User: A phenylalanine on a strand of DNA-binding protein HU, from Candidatus Omnitrophota, stands out in this site, touching both a strand and a helix of a 65-residue minibinder.

The target is MNKAEFIGSIVKIGKYGTKAEATKAYESVISAFTDRLSRGTAKQRVVRLPELGTFQMKTRKARKGRNPQTGKTIKIASKKVVTFRSGKNLLTSL

The starting binder is GEEFEFPASRENMLMVLLALGAVYMKKKLSKEQKQDLIKEYKDFVKKNPGSGASKVAERAIKALQ

A model of the two together, with the target as the first chain:
Amino acid sequence: MNKAEFIGSIVKIGKYGTKAEATKAYESVISAFTDRLSRGTAKQRVVRLPELGTFQMKTRKARKGRNPQTGKTIKIASKKVVTFRSGKNLLTSL
Amino acid sequence: GEEFEFPASRENMLMVLLALGAVYMKKKLSKEQKQDLIKEYKDFVKKNPGSGASKVAERAIKALQ
Repeated sequence: MNKAEFIGSIVKIGKYGTKAEATKAYESVISAFTDRLSRGTAKQRVVRLPELGTFQMKTRKARKGRNPQTGKTIKIASKKVVTFRSGKNLLTSL
Repeated sequence: GEEFEFPASRENMLMVLLALGAVYMKKKLSKEQKQDLIKEYKDFVKKNPGSGASKVAERAIKALQ
């Protein structure tokens, strides 16, 4: 899902009157969310949203692997992942 | 609750946030809005089979039905 598709979905869900209003909301939420996950100590790179659940930014360390086509050792760069634990009732609605 | 893991890309973050927000608001969504969202999530799953973000999308589809 790209930015344009996401903003379209915000318009549908939030019933925004214009795409511009939905874009402002998008930019504010994404900036706050990514800033919190990108900065501070590991303990601070957590976003807790009681209505949804908990997000945590983690870094998987760089490692070595093998290219299955050539057999050569390759370096697999470190990569950032997000873990998400859903809120107790979010995915089991009543 | 359930645990999911996905690469920290903007696209994955956006899909996950949208899907979870829709489930949170599902009682305020019309039948047509839910069906439109389910179609988008199914398309994402087709394009990203087996990914952690697709697993979130699949659970959202179930919750919206």

How do they meet?

Expert: The binder's strand pairs with HU's around V82 and that phenylalanine, F84, while its helices cover a largely hydrophobic surface. Every structure and outcome here is predicted, and none is measured.

User: What do the binder substitutions E2D and F6V do together?

Expert: Binder E2 hydrogen-bonds to HU's S86, and binder F6 pairs backbones with HU's V82 and packs against it. The mutant is predicted to be deleterious. It yields no reliable pose, and neither substitution can be singled out.

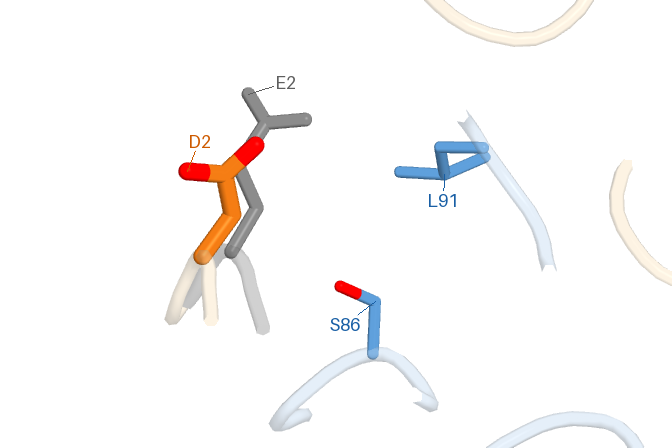
E2D near HU's S86 and L91, with the old side chain gray, the new one orange and target residues blue. Dashes in these pictures mark polar contacts in a single prediction; the discussion ignores those that don't recur across predictions.

User: What about L18E?

Expert: L18, on the first helix, touches HU's M1, F6, S9 and I13. The change is predicted to be neutral. Glutamate keeps only HU's F6, so the other contacts seem dispensable.

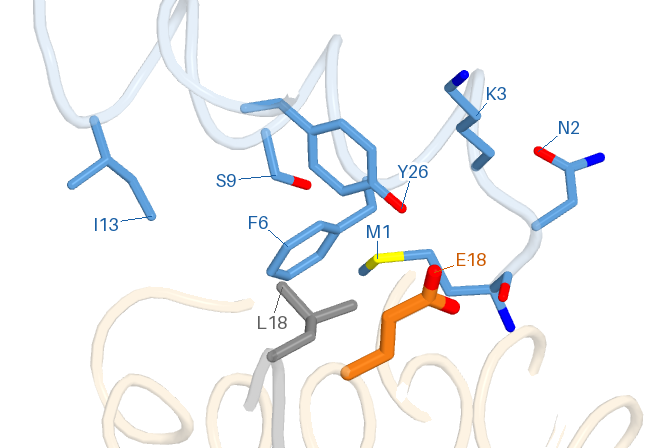
L18E with HU's M1, F6, S9 and I13.

User: And L14M, one turn away?

Expert: L14 rests against HU's F6, Y26 and I30. Again the prediction is neutral. Methionine retains Y26 while binder M13 gains HU's F55, perhaps an even trade.

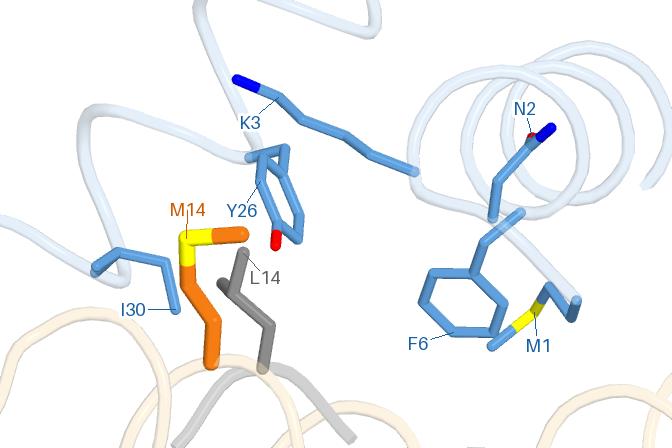
L14M with HU's F6, Y26 and I30.

User: Does E11N matter?

Expert: E11, on the same helix, touches HU's M1 and hydrogen-bonds to its backbone. Replacing it is predicted to be neutral. The shorter asparagine only grazes M1, suggesting that bond contributes little.

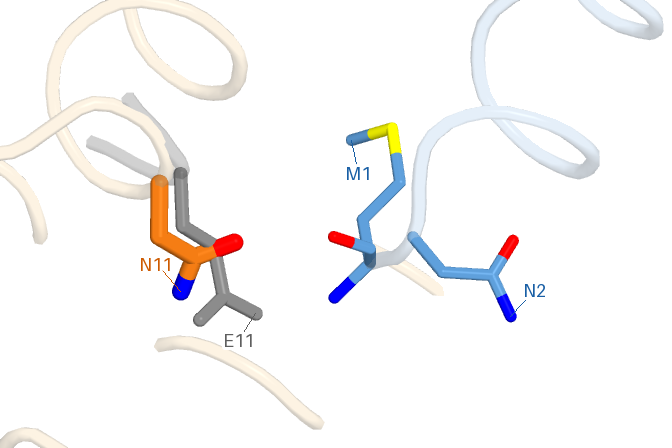
E11N with HU's M1 and N2.

User: What happens with G21M?

Expert: G21, also in the first helix, just brushes HU's L52. This substitution is predicted to be beneficial, and the mutant becomes the incumbent. Methionine hardly reaches L52 either, and binder L17 loses HU's F55, so contacts do not explain the gain. Replacing flexible glycine may steady the helix.

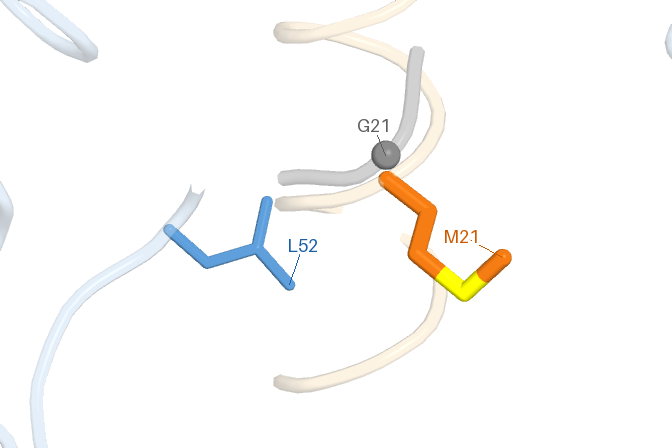
G21M beside HU's L52.

User: How does E5V compare with that incumbent?

Expert: On the binder's strand, E5 forms a salt bridge with HU's R60 and lies against V81 and T83. It comes out as predicted neutral. Valine keeps the packing and suits strands, which may offset the lost bridge.

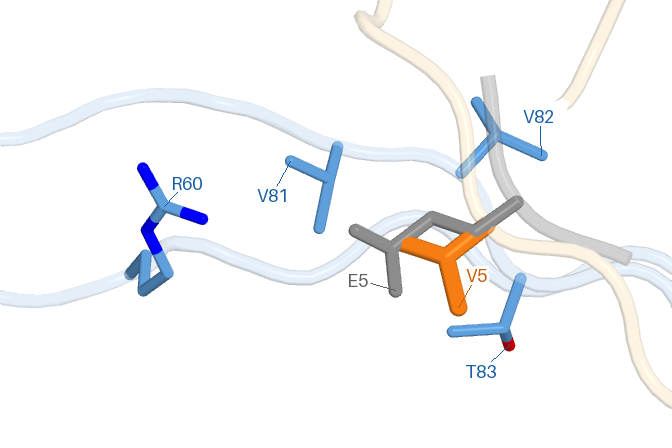
E5V with HU's R60, V81 and T83.

User: And E40Q, on the second helix?

Expert: E40 touches HU's M1 and sits near the like charge of HU's E5. Removing its charge is predicted to be neutral. Glutamine hydrogen-bonds to that glutamate, so the repulsion was probably minor.

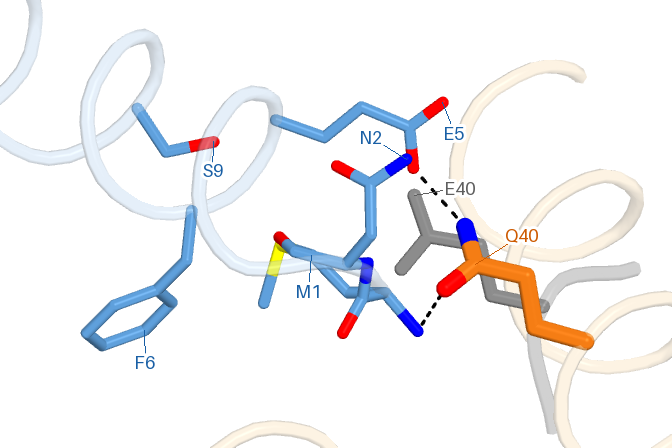
E40Q with HU's M1 and E5.

User: What does E2D do alone?

Expert: E2, just before the strand, hydrogen-bonds to HU's S86. On its own the substitution is predicted to be neutral. Aspartate preserves the backbone pairing. That casts suspicion on F6V in the earlier pair, although the incumbent has since changed.

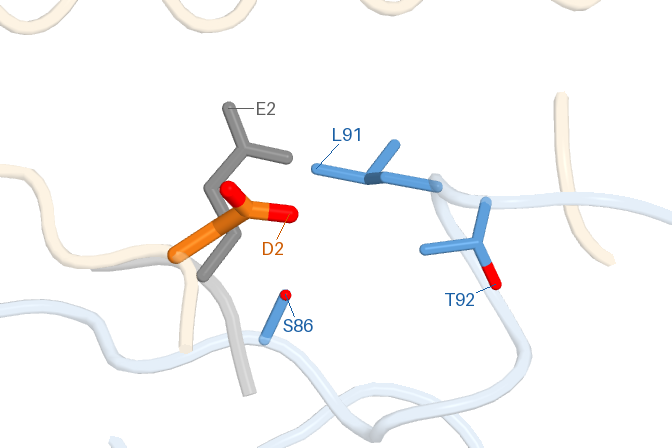
E2D with HU's S86, L91 and T92.

User: What about Q33R?

Expert: Q33, on the second helix, touches HU's K12 and hydrogen-bonds to its backbone. A neutral result is predicted. Arginine reaches HU's M1 and forms a salt bridge with HU's E5, but binder M25 and L29 lose HU's I13, possibly cancelling any gain.

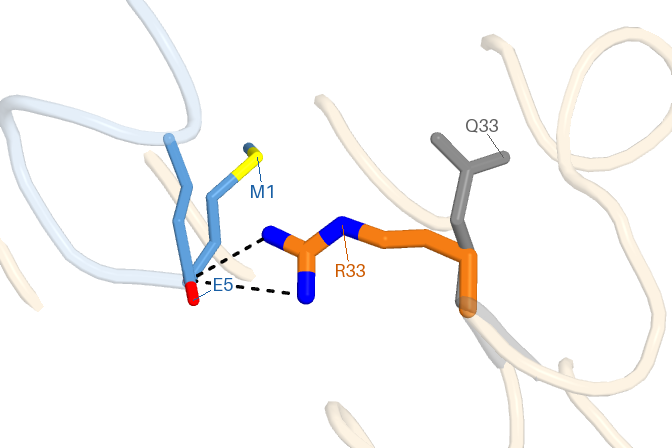
Q33R with HU's M1 and E5, the old binder overlaid on the new pose.

User: How does L18F fare?

Expert: In the incumbent, L18 contacts only HU's F6. The mutant is predicted to be neutral. The ring adds HU's Y26 and I30, yet does no better than leucine. With glutamate also tolerated, the position looks permissive.

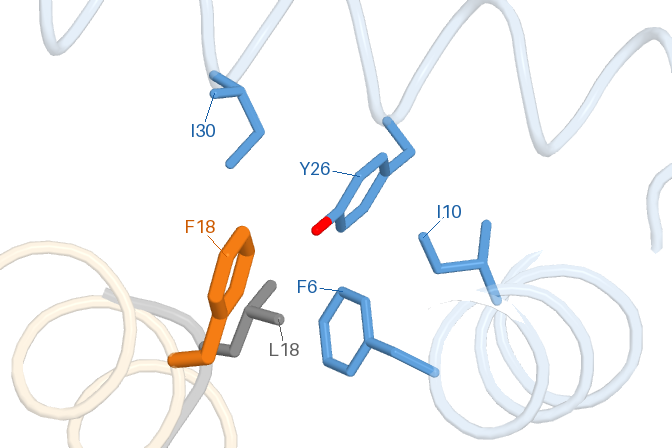
L18F with HU's F6, Y26 and I30.

User: And L14F?

Expert: L14 now lies against HU's F6 and I30. Here phenylalanine is predicted to be deleterious. It shifts to HU's K3 and Y26. Methionine also left I30, without penalty, so the likelier problem is fitting a bulky, rigid ring.

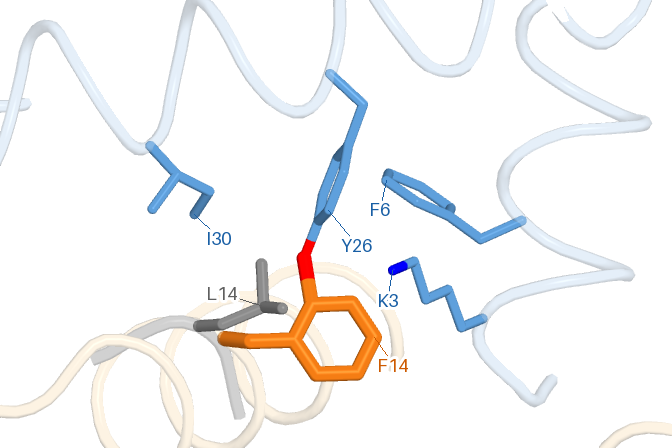
L14F with HU's K3, F6, Y26 and I30.

User: What about E2R with E5D?

Expert: Binder E2 bonds to HU's S86, and binder E5 contacts HU's R60, V81 and T83. Together they are predicted to be deleterious. Arginine adds HU's L94, aspartate keeps only T83, and binder F4 and R59 lose HU's L91. Valine managed without the salt bridge, so lost packing seems more plausible, though either substitution could be responsible.

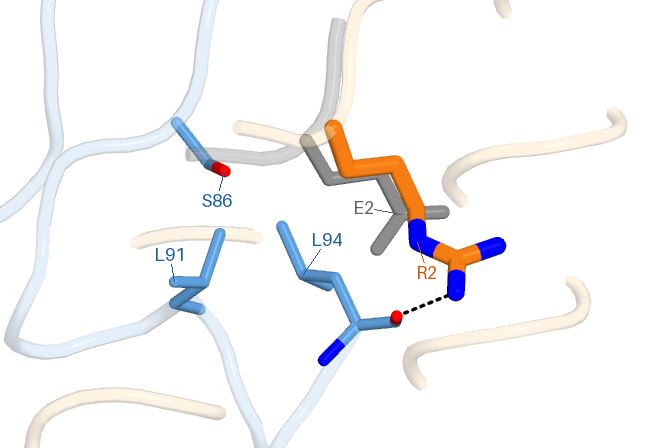
E2R with HU's S86, L91 and L94.

User: And L37F with R59K?

Expert: L37, on the second helix, grazes HU's S9 and I13. R59, on the third, touches HU's L91 and hydrogen-bonds to its backbone. The pair is predicted to be beneficial, giving a new incumbent. F37 packs against HU's E5 and F6, binder M21 and M25 also reach that phenylalanine, and K59 touches L91 without the hydrogen bond. A fuller hydrophobic cluster may be the reason, but neither substitution is tested alone.

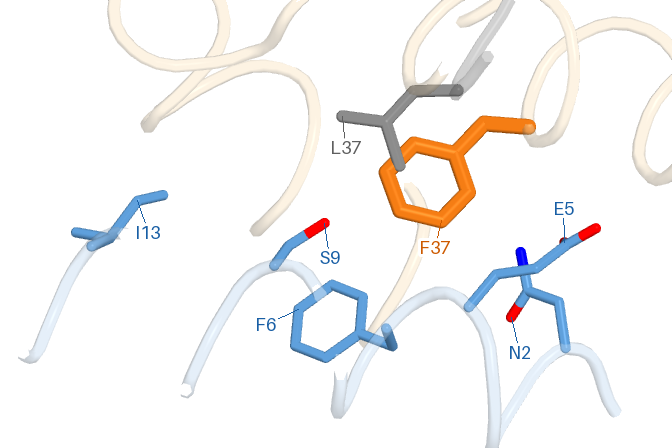
L37F with HU's E5, F6, S9 and I13.

User: What does F4A do?

Expert: F4, on the strand, pairs backbones with HU's F84 and packs against F84 and L91. Alanine is predicted to be deleterious. The pairing survives and the packing disappears, though that need not be the cause, since alanine is also a poor strand former.

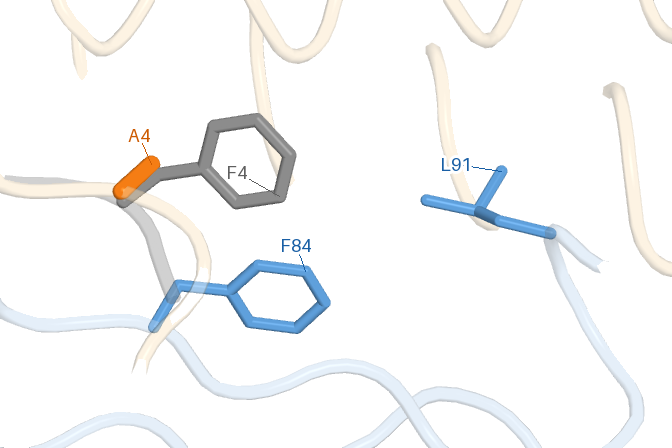
F4A with HU's F84 and L91.

User: And L14I?

Expert: L14 at this point touches HU's I30. The prediction is beneficial, and this mutant takes over as incumbent. Isoleucine touches the same residue, so contacts offer no explanation. Its branched shape may simply fit better.

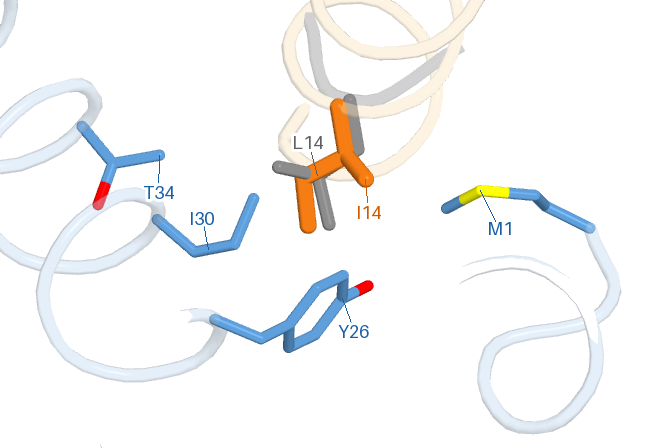
L14I with HU's Y26, I30 and T34.

User: How about E2V with E40M?

Expert: E2 pairs with HU's S86, while E40 touches HU's N2, near HU's E5. This combination is predicted to be deleterious. Valine gains HU's L91 and L94, and methionine meets HU's M1. However, binder M25, K28 and F37 lose HU's F6, I13 and E5 respectively. Looser helix packing may be the cost, with neither substitution isolated.

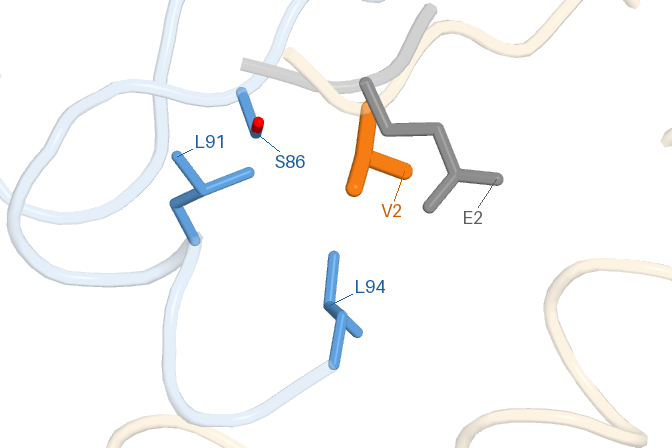
E2V with HU's S86, L91 and L94.

User: What happens with F4E?

Expert: F4 still pairs with HU's F84 and covers F84 and L91. Glutamate is predicted to be neutral. Like alanine, it keeps only the backbone pairing, so the ring is not essential. New contacts from binder E3 to HU's T83 and binder V23 to HU's L94 may compensate, although the incumbents also differ.

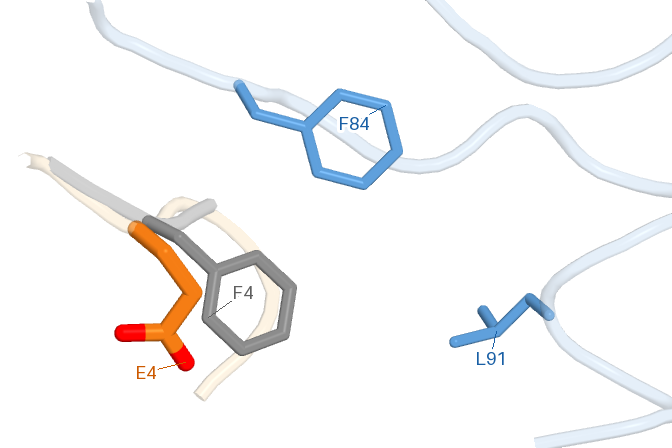
F4E with HU's F84 and L91.

User: And F6K?

Expert: Binder F6 pairs with HU's V82 and packs against it. Lysine is predicted to be strongly deleterious. No trustworthy pose emerges. A flexible, charged side chain probably cannot replace the ring against this hydrophobic strand.

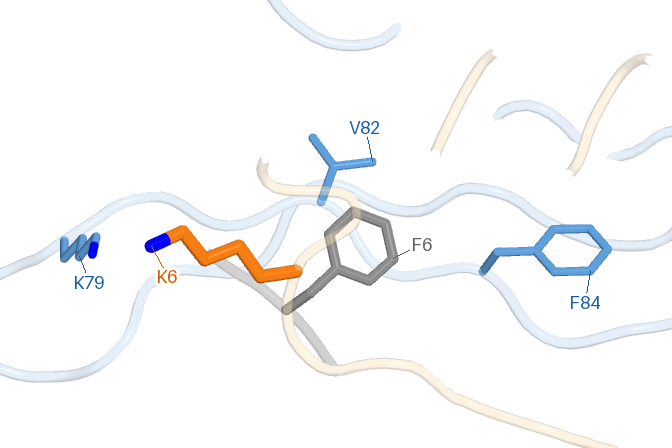
F6K with HU's K79, V82 and F84.

User: What about F6S with L20F?

Expert: Binder F6 lies on HU's V82, and L20, on the first helix, sits among HU's L52, F55, F84 and L90. The mutant is predicted to be deleterious by a wide margin. Serine keeps the backbone pairing but trades V82 packing for F84, while F20 keeps leucine's partners and adds S86. Losing the ring at position 6 would fit the other results there, but L20F may contribute.

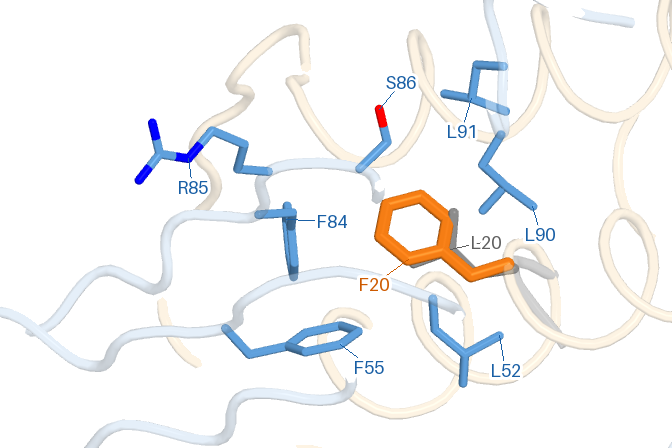
L20F with HU's L52, F55, F84, S86 and L90.

User: Which design is best overall?

Expert: The incumbent carrying L14I, G21M, L37F and R59K is predicted to be far better than the start, with a confidently modelled interface.

Its sequence is GEEFEFPASRENMIMVLLALMAVYMKKKLSKEQKQDFIKEYKDFVKKNPGSGASKVAEKAIKALQ

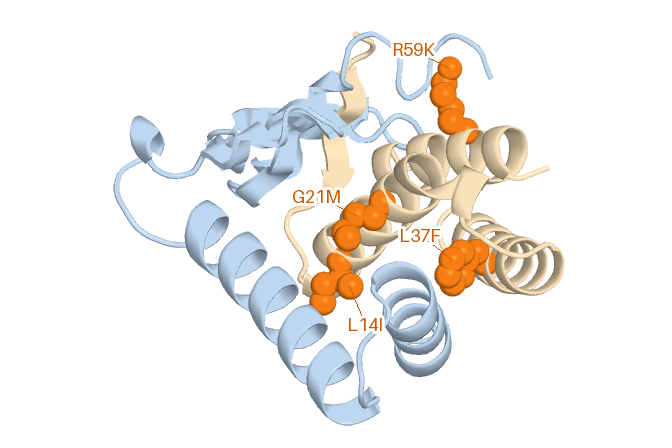
The final complex, with HU pale blue, the binder pale orange and the changed side chains as orange spheres.

User: So what does this target want from a binder?

Expert: The predictions favor a strand whose backbone, at binder positions 2, 4 and 6 and the adjoining 8, pairs with HU's S86, F84, V82 and K80. Phenylalanine at binder position 6 looks most important, since every mutant replacing it fares worse.

On the helices, they favor isoleucine at 14 against HU's I30, methionine over glycine at 21, and phenylalanine at 37 against HU's F6, the last supported only together with K59. Leucine at 20 occupies the patch around HU's L52, F55, F84 and L90, though it is never varied alone. Binder positions 11, 18, 33 and 40 tolerate the single substitutions tried, and added polar bonds at 33 and 40 bring no predicted gain.

They disfavor small or charged residues at binder position 6, alanine at 4, phenylalanine at 14, and the pairs E2R with E5D and E2V with E40M.